Researcher: The target is a CRISPR-associated endonuclease with this sequence: MERDGGYCIVCGRPGSPWCHYIPRSHGGLGIAENIITLCDTCHFLYDQSYLRRPFKSTIEHYLKSKYPDWDETKLIYRKGT

The starting binder is: QKRKEFFLYSAEITGKAFTREQAEKAAKEVVKKLGASDAIIVNIFAEDGTTYRFRFRDDNSTDVANTIRVGNGKPDKAHIFIFASKEVQ

Modeller: All structures described here, and all gains and losses, are computational estimates rather than measurements.

Researcher: What does R to I at position 55 of the binder do?

Modeller: It is predicted to be strongly deleterious. R55, on the binder's third strand, only grazes target C11 and G12, yet with isoleucine the binder has no reliable placement. This target loop may prefer a long polar neighbour to a branched hydrophobic one.

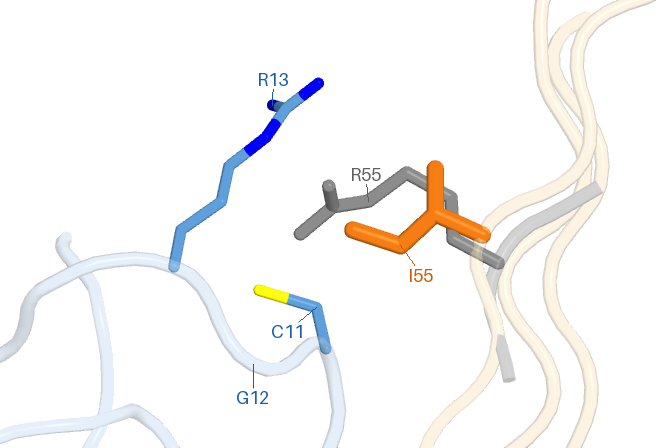
R to I at position 55, overlaid on the parent's pose, with the old side chain gray, the new one orange and target C11, G12 and R13 blue. Each close-up shows one of several predicted models, with close polar atoms joined by dashes; a bond that most other predictions lack is treated as absent in the text.

Researcher: And N to D at position 43 with R to E at position 55?

Modeller: The modelled interface deteriorates sharply. Binder N43, on the second strand, hydrogen-bonds to the backbone of target V10, while the new contacts are uncertain. Acidic side chains cannot donate hydrogen bonds to backbone carbonyls, which may matter, but neither edit can be blamed alone.

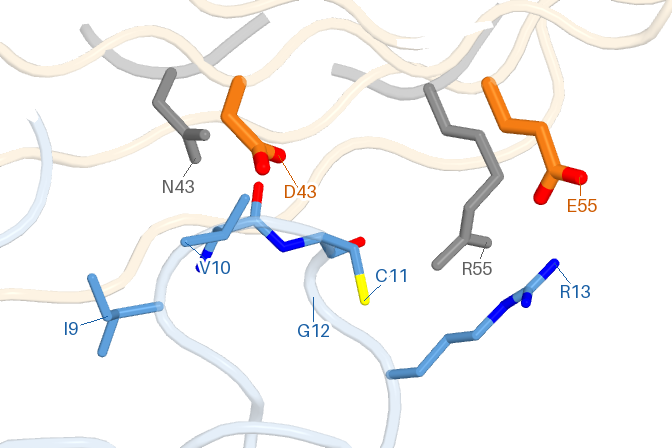
N to D at position 43 and R to E at position 55, overlaid on the parent's pose near target I9 through R13.

Researcher: What about F to I at position 45 with F to H at position 81?

Modeller: That is a large predicted loss. Binder F45 lies against target T58, H61 and Y62, and binder F81 against S57, T58 and H61. The edited design finds no dependable pose, perhaps because together the edits reduce hydrophobic coverage of this helix.

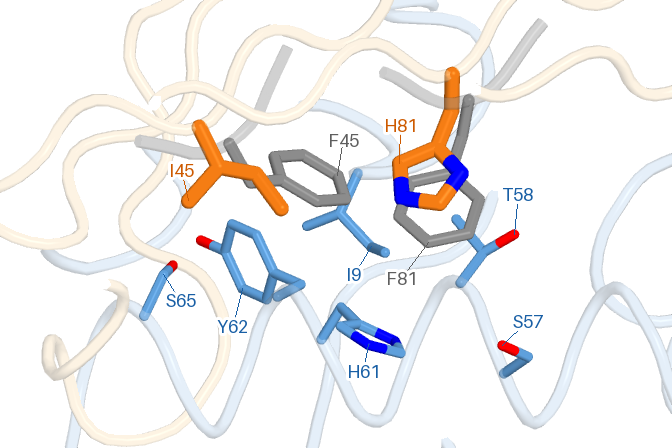
F to I at position 45 and F to H at position 81, overlaid on the parent's pose near target S57, T58, H61 and Y62.

Researcher: How does R to G at position 55 fare?

Modeller: It is expected to hurt badly. Glycine removes the side chain beside target C11 and G12, and the docking becomes uncertain. Since isoleucine and glycine both lose, arginine's reach or hydrogen bonding may matter more than its light contact suggests.

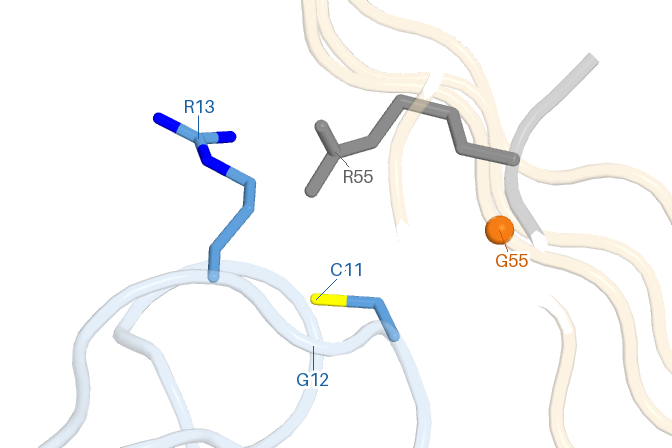
R to G at position 55, near target C11, G12 and R13.

Researcher: What happens with N to V at position 66 and F to Y at position 81?

Modeller: The pair is predicted to be highly deleterious, with no trustworthy pose. Binder N66 sits in a loop brushing target Y7 and G12. Valine removes its amide, while tyrosine adds a hydroxyl near the target helix; either could be responsible.

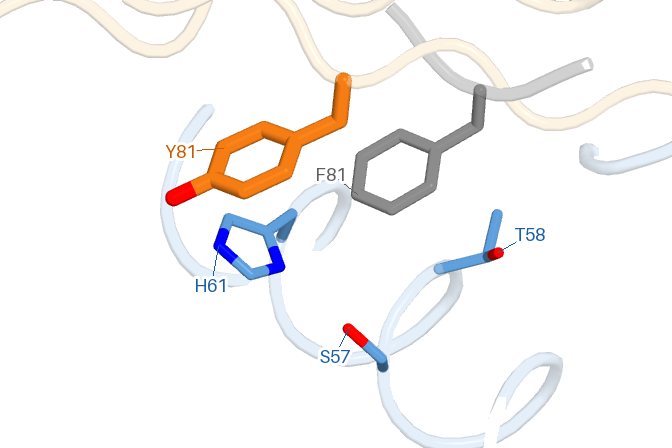
F to Y at position 81, overlaid on the parent's pose near target S57, T58 and H61.

Researcher: And F to M at position 6?

Modeller: A large loss is predicted. On the binder's first strand, F6 rests on target L45, and its backbone hydrogen-bonds to target Y50. Methionine yields no clear placement, suggesting that a flexible hydrophobic chain cannot replace the flat ring.

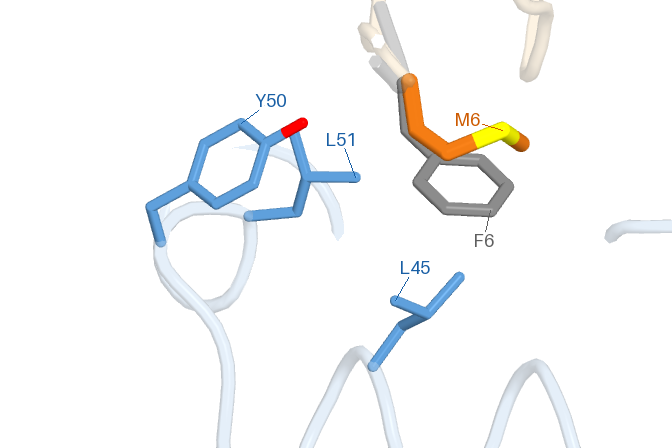
F to M at position 6, overlaid on the parent's pose near target L45, Y50 and L51.

Researcher: What does F to Y at position 83 do?

Modeller: The modelled interface deteriorates severely. F83, on the binder's fifth strand, nestles among target V10, L45 and F55. Tyrosine's contacts are unresolved, but burying a hydroxyl in that hydrophobic patch would probably be costly.

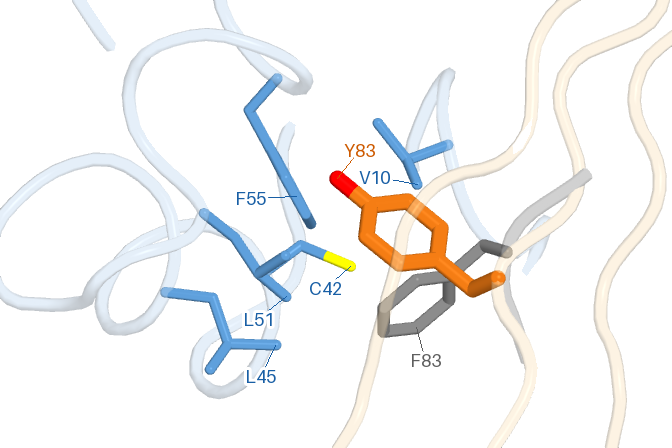
F to Y at position 83, overlaid on the parent's pose near target V10, C42, L45 and F55.

Researcher: What about F to E at position 6?

Modeller: This is expected to hurt greatly, leaving no credible pose. A charge replaces the ring against target L45. As with methionine, losing the aromatic surface is a plausible cause.

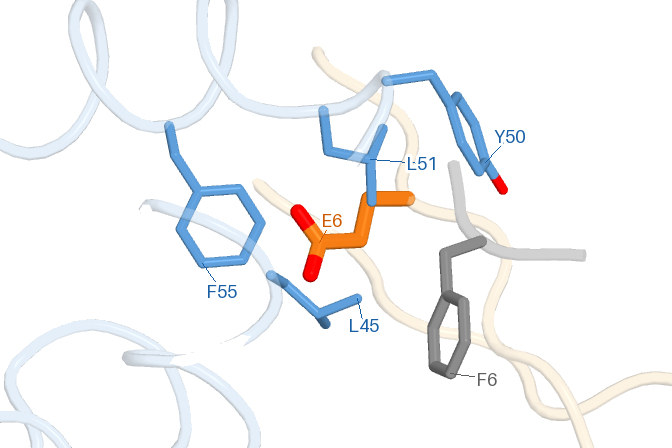
F to E at position 6, overlaid on the parent's pose near target L45, Y50, L51 and F55.

Researcher: And L to M at position 8 with F to Y at position 81?

Modeller: The combination is predicted to be deleterious. Binder L8, on the first strand, contacts target P54 and F55, and the edited design cannot be placed reliably. Methionine's flexibility or tyrosine's hydroxyl could disturb the fit along the helix.

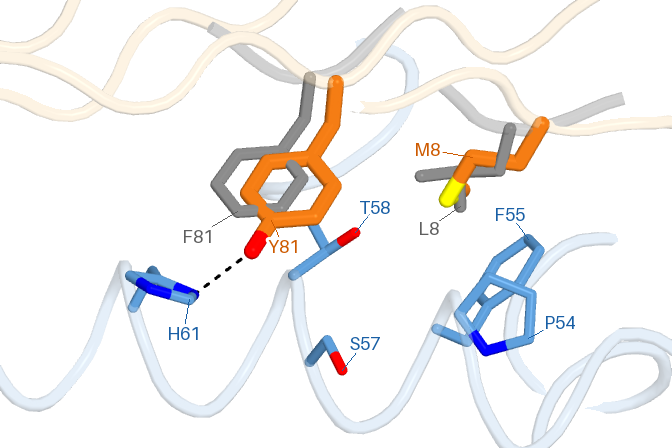
L to M at position 8 and F to Y at position 81, near target P54, F55, S57, T58 and H61.

Researcher: How does V to T at position 70 fare?

Modeller: It brings a large predicted loss and an uncertain pose. V70, on the binder's fourth strand, has no consistent contact with the target, so the contacts do not explain this result.

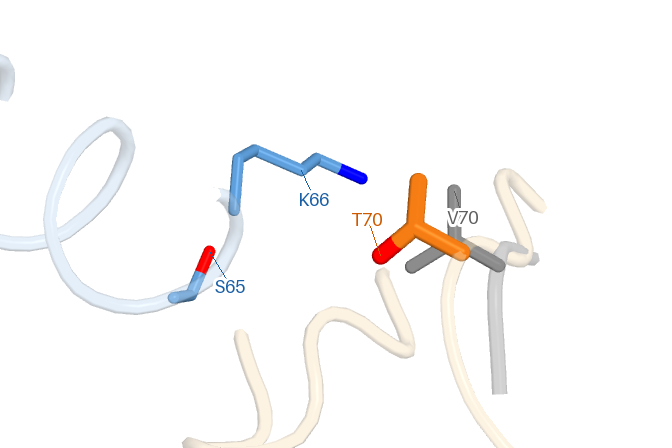
V to T at position 70, overlaid on the parent's pose with target S65 and K66.

Researcher: What about I to V at position 41?

Modeller: It is predicted to be beneficial, and this design becomes the parent. On the binder's second strand, both residues sit against target C11. Valine keeps the strand-friendly branching with one carbon fewer and may fit more comfortably, though the contacts show no difference.

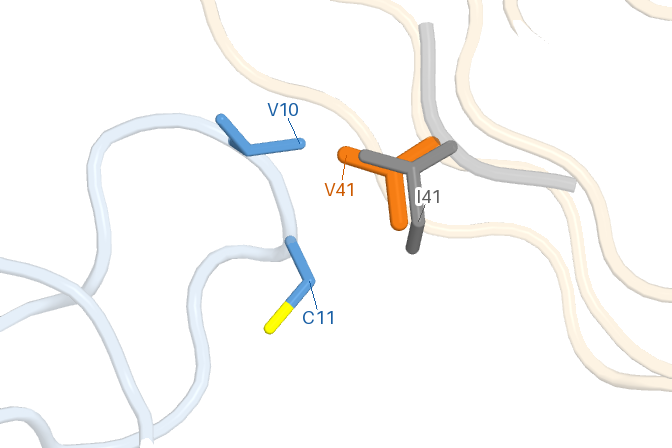
I to V at position 41, near target V10 and C11.

Researcher: And E to H at position 47 with F to Y at position 81?

Modeller: Against the new parent, the modelled interface deteriorates sharply. Binder E47, in a loop, skims target S65; neither new residue has dependable contacts. Three losing designs share tyrosine at position 81, which casts suspicion on it, although it always comes with another edit.

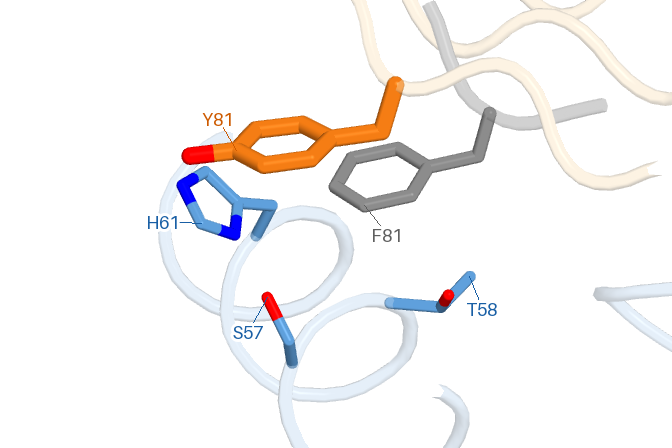
F to Y at position 81, overlaid on the parent's pose beside target S57, T58 and H61.

Researcher: What does L to M at position 8 do alone?

Modeller: It is expected to hurt badly, and the binder's placement becomes unclear. Leucine's branched shape probably fits target P54 and F55 better than methionine's linear chain.

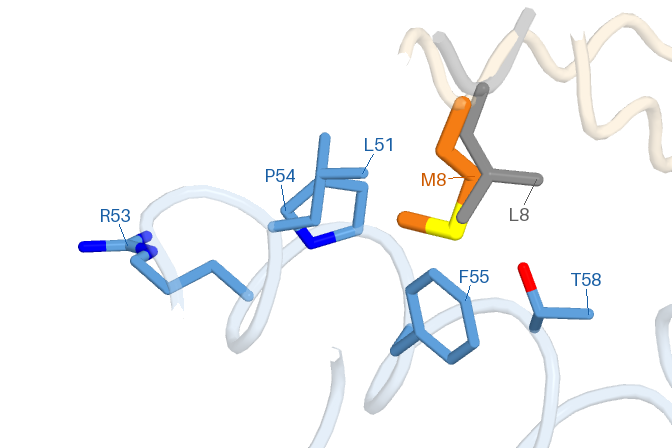
L to M at position 8, overlaid on the parent's pose near target L51, P54, F55 and T58.

Researcher: What happens with V to Q at position 41?

Modeller: The prediction is a large loss, with no settled pose. Binder V41 meets target C11, and glutamine is probably too long or polar for a spot that accepts valine and isoleucine.

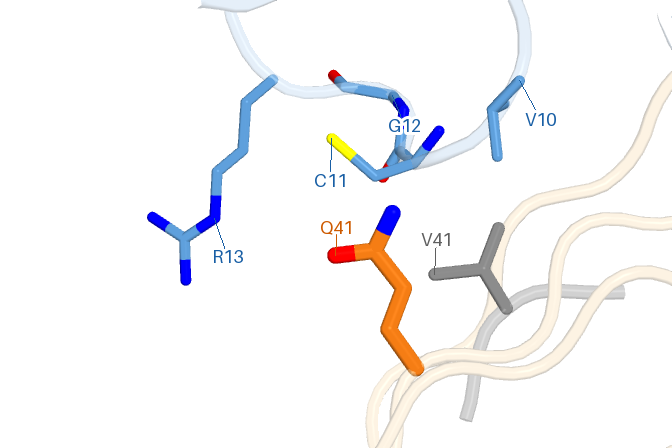
V to Q at position 41, overlaid on the parent's pose near target V10 through R13.

Researcher: And N to Q at position 43?

Modeller: That is predicted to be strongly deleterious. The hydrogen bond to target V10's backbone disappears, glutamine finds no lasting contact, and the binder docks differently. Both side chains carry an amide, so its exact reach seems to matter.

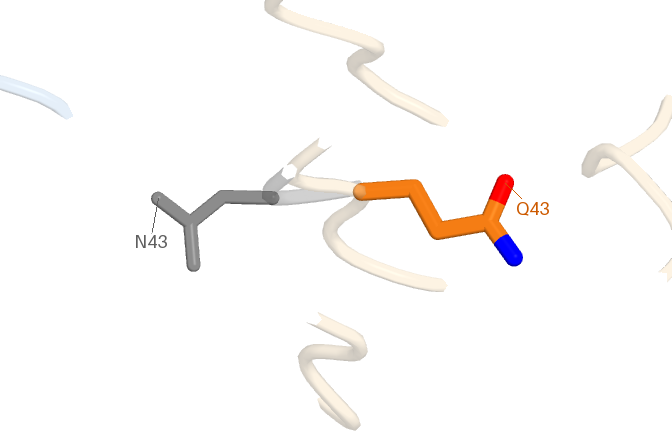
N to Q at position 43, with the parent overlaid on the new pose.

Researcher: How does T to L at position 62 fare?

Modeller: It is expected to help, and the edit joins the parent. Neither residue in this binder loop touches the target consistently, and binder R53 loses its packing and hydrogen bond with target I9. The contacts leave the gain unexplained.

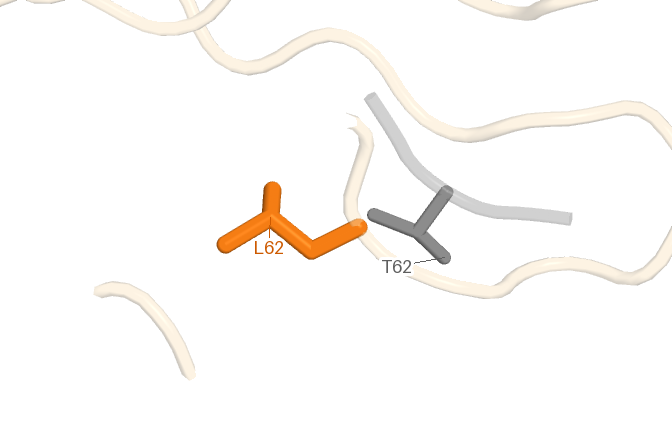
T to L at position 62 of the binder, in close-up.

Researcher: What about H to F at position 79 with F to A at position 81?

Modeller: The modelled interface improves, and both edits are kept. On the binder's fifth strand, H79 contacts only target H61, whereas F79 covers T58 too. Binder A81 gives up the old ring's packing and just brushes target T58. The aromatic role seems to shift along the strand, though neither edit can be credited alone.

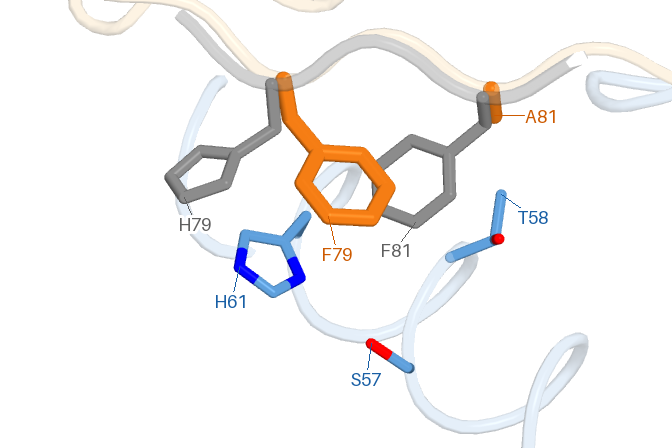
H to F at position 79 and F to A at position 81, near target S57, T58 and H61.

Researcher: Which design is best overall?

Modeller: The one carrying V41, L62, F79 and A81, with a confidently modelled interface and a large predicted gain over the start: QKRKEFFLYSAEITGKAFTREQAEKAAKEVVKKLGASDAIVVNIFAEDGTTYRFRFRDDNSLDVANTIRVGNGKPDKAFIAIFASKEVQ

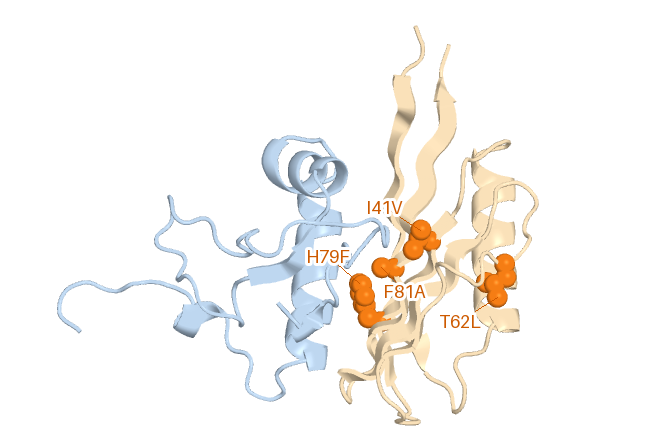
The final complex, with the target pale blue, the binder pale orange and the changed side chains as orange spheres.

Researcher: What does this target want from a binder?

Modeller: The predictions favor a sheet presenting well-fitted hydrophobic side chains to the target's helices. Binder F6 covers target T41 and L45, and binder L8 meets P54 and F55. Binder F83 fills the patch around target V10, L45 and F55, while binder F45 and F79 share target T58 and H61, with a small alanine at binder position 81.

Along the target's C8 to G12 loop, they favor compact valine at binder position 41 and side chains that hydrogen-bond to backbone. In the final model, binder N43, R53 and R55 reach target V10, C8 and C11, respectively, although R55 lies near the like charge of target R13. Elsewhere, the backbone of binder G49 bonds to target S65 and K66. Binder L62 and V70 are favored for reasons the contacts do not reveal.

The predictions argue against methionine at binder positions 6 and 8, added polarity at 6, 41, 70 and 83, a longer amide at 43, and giving up arginine at 55.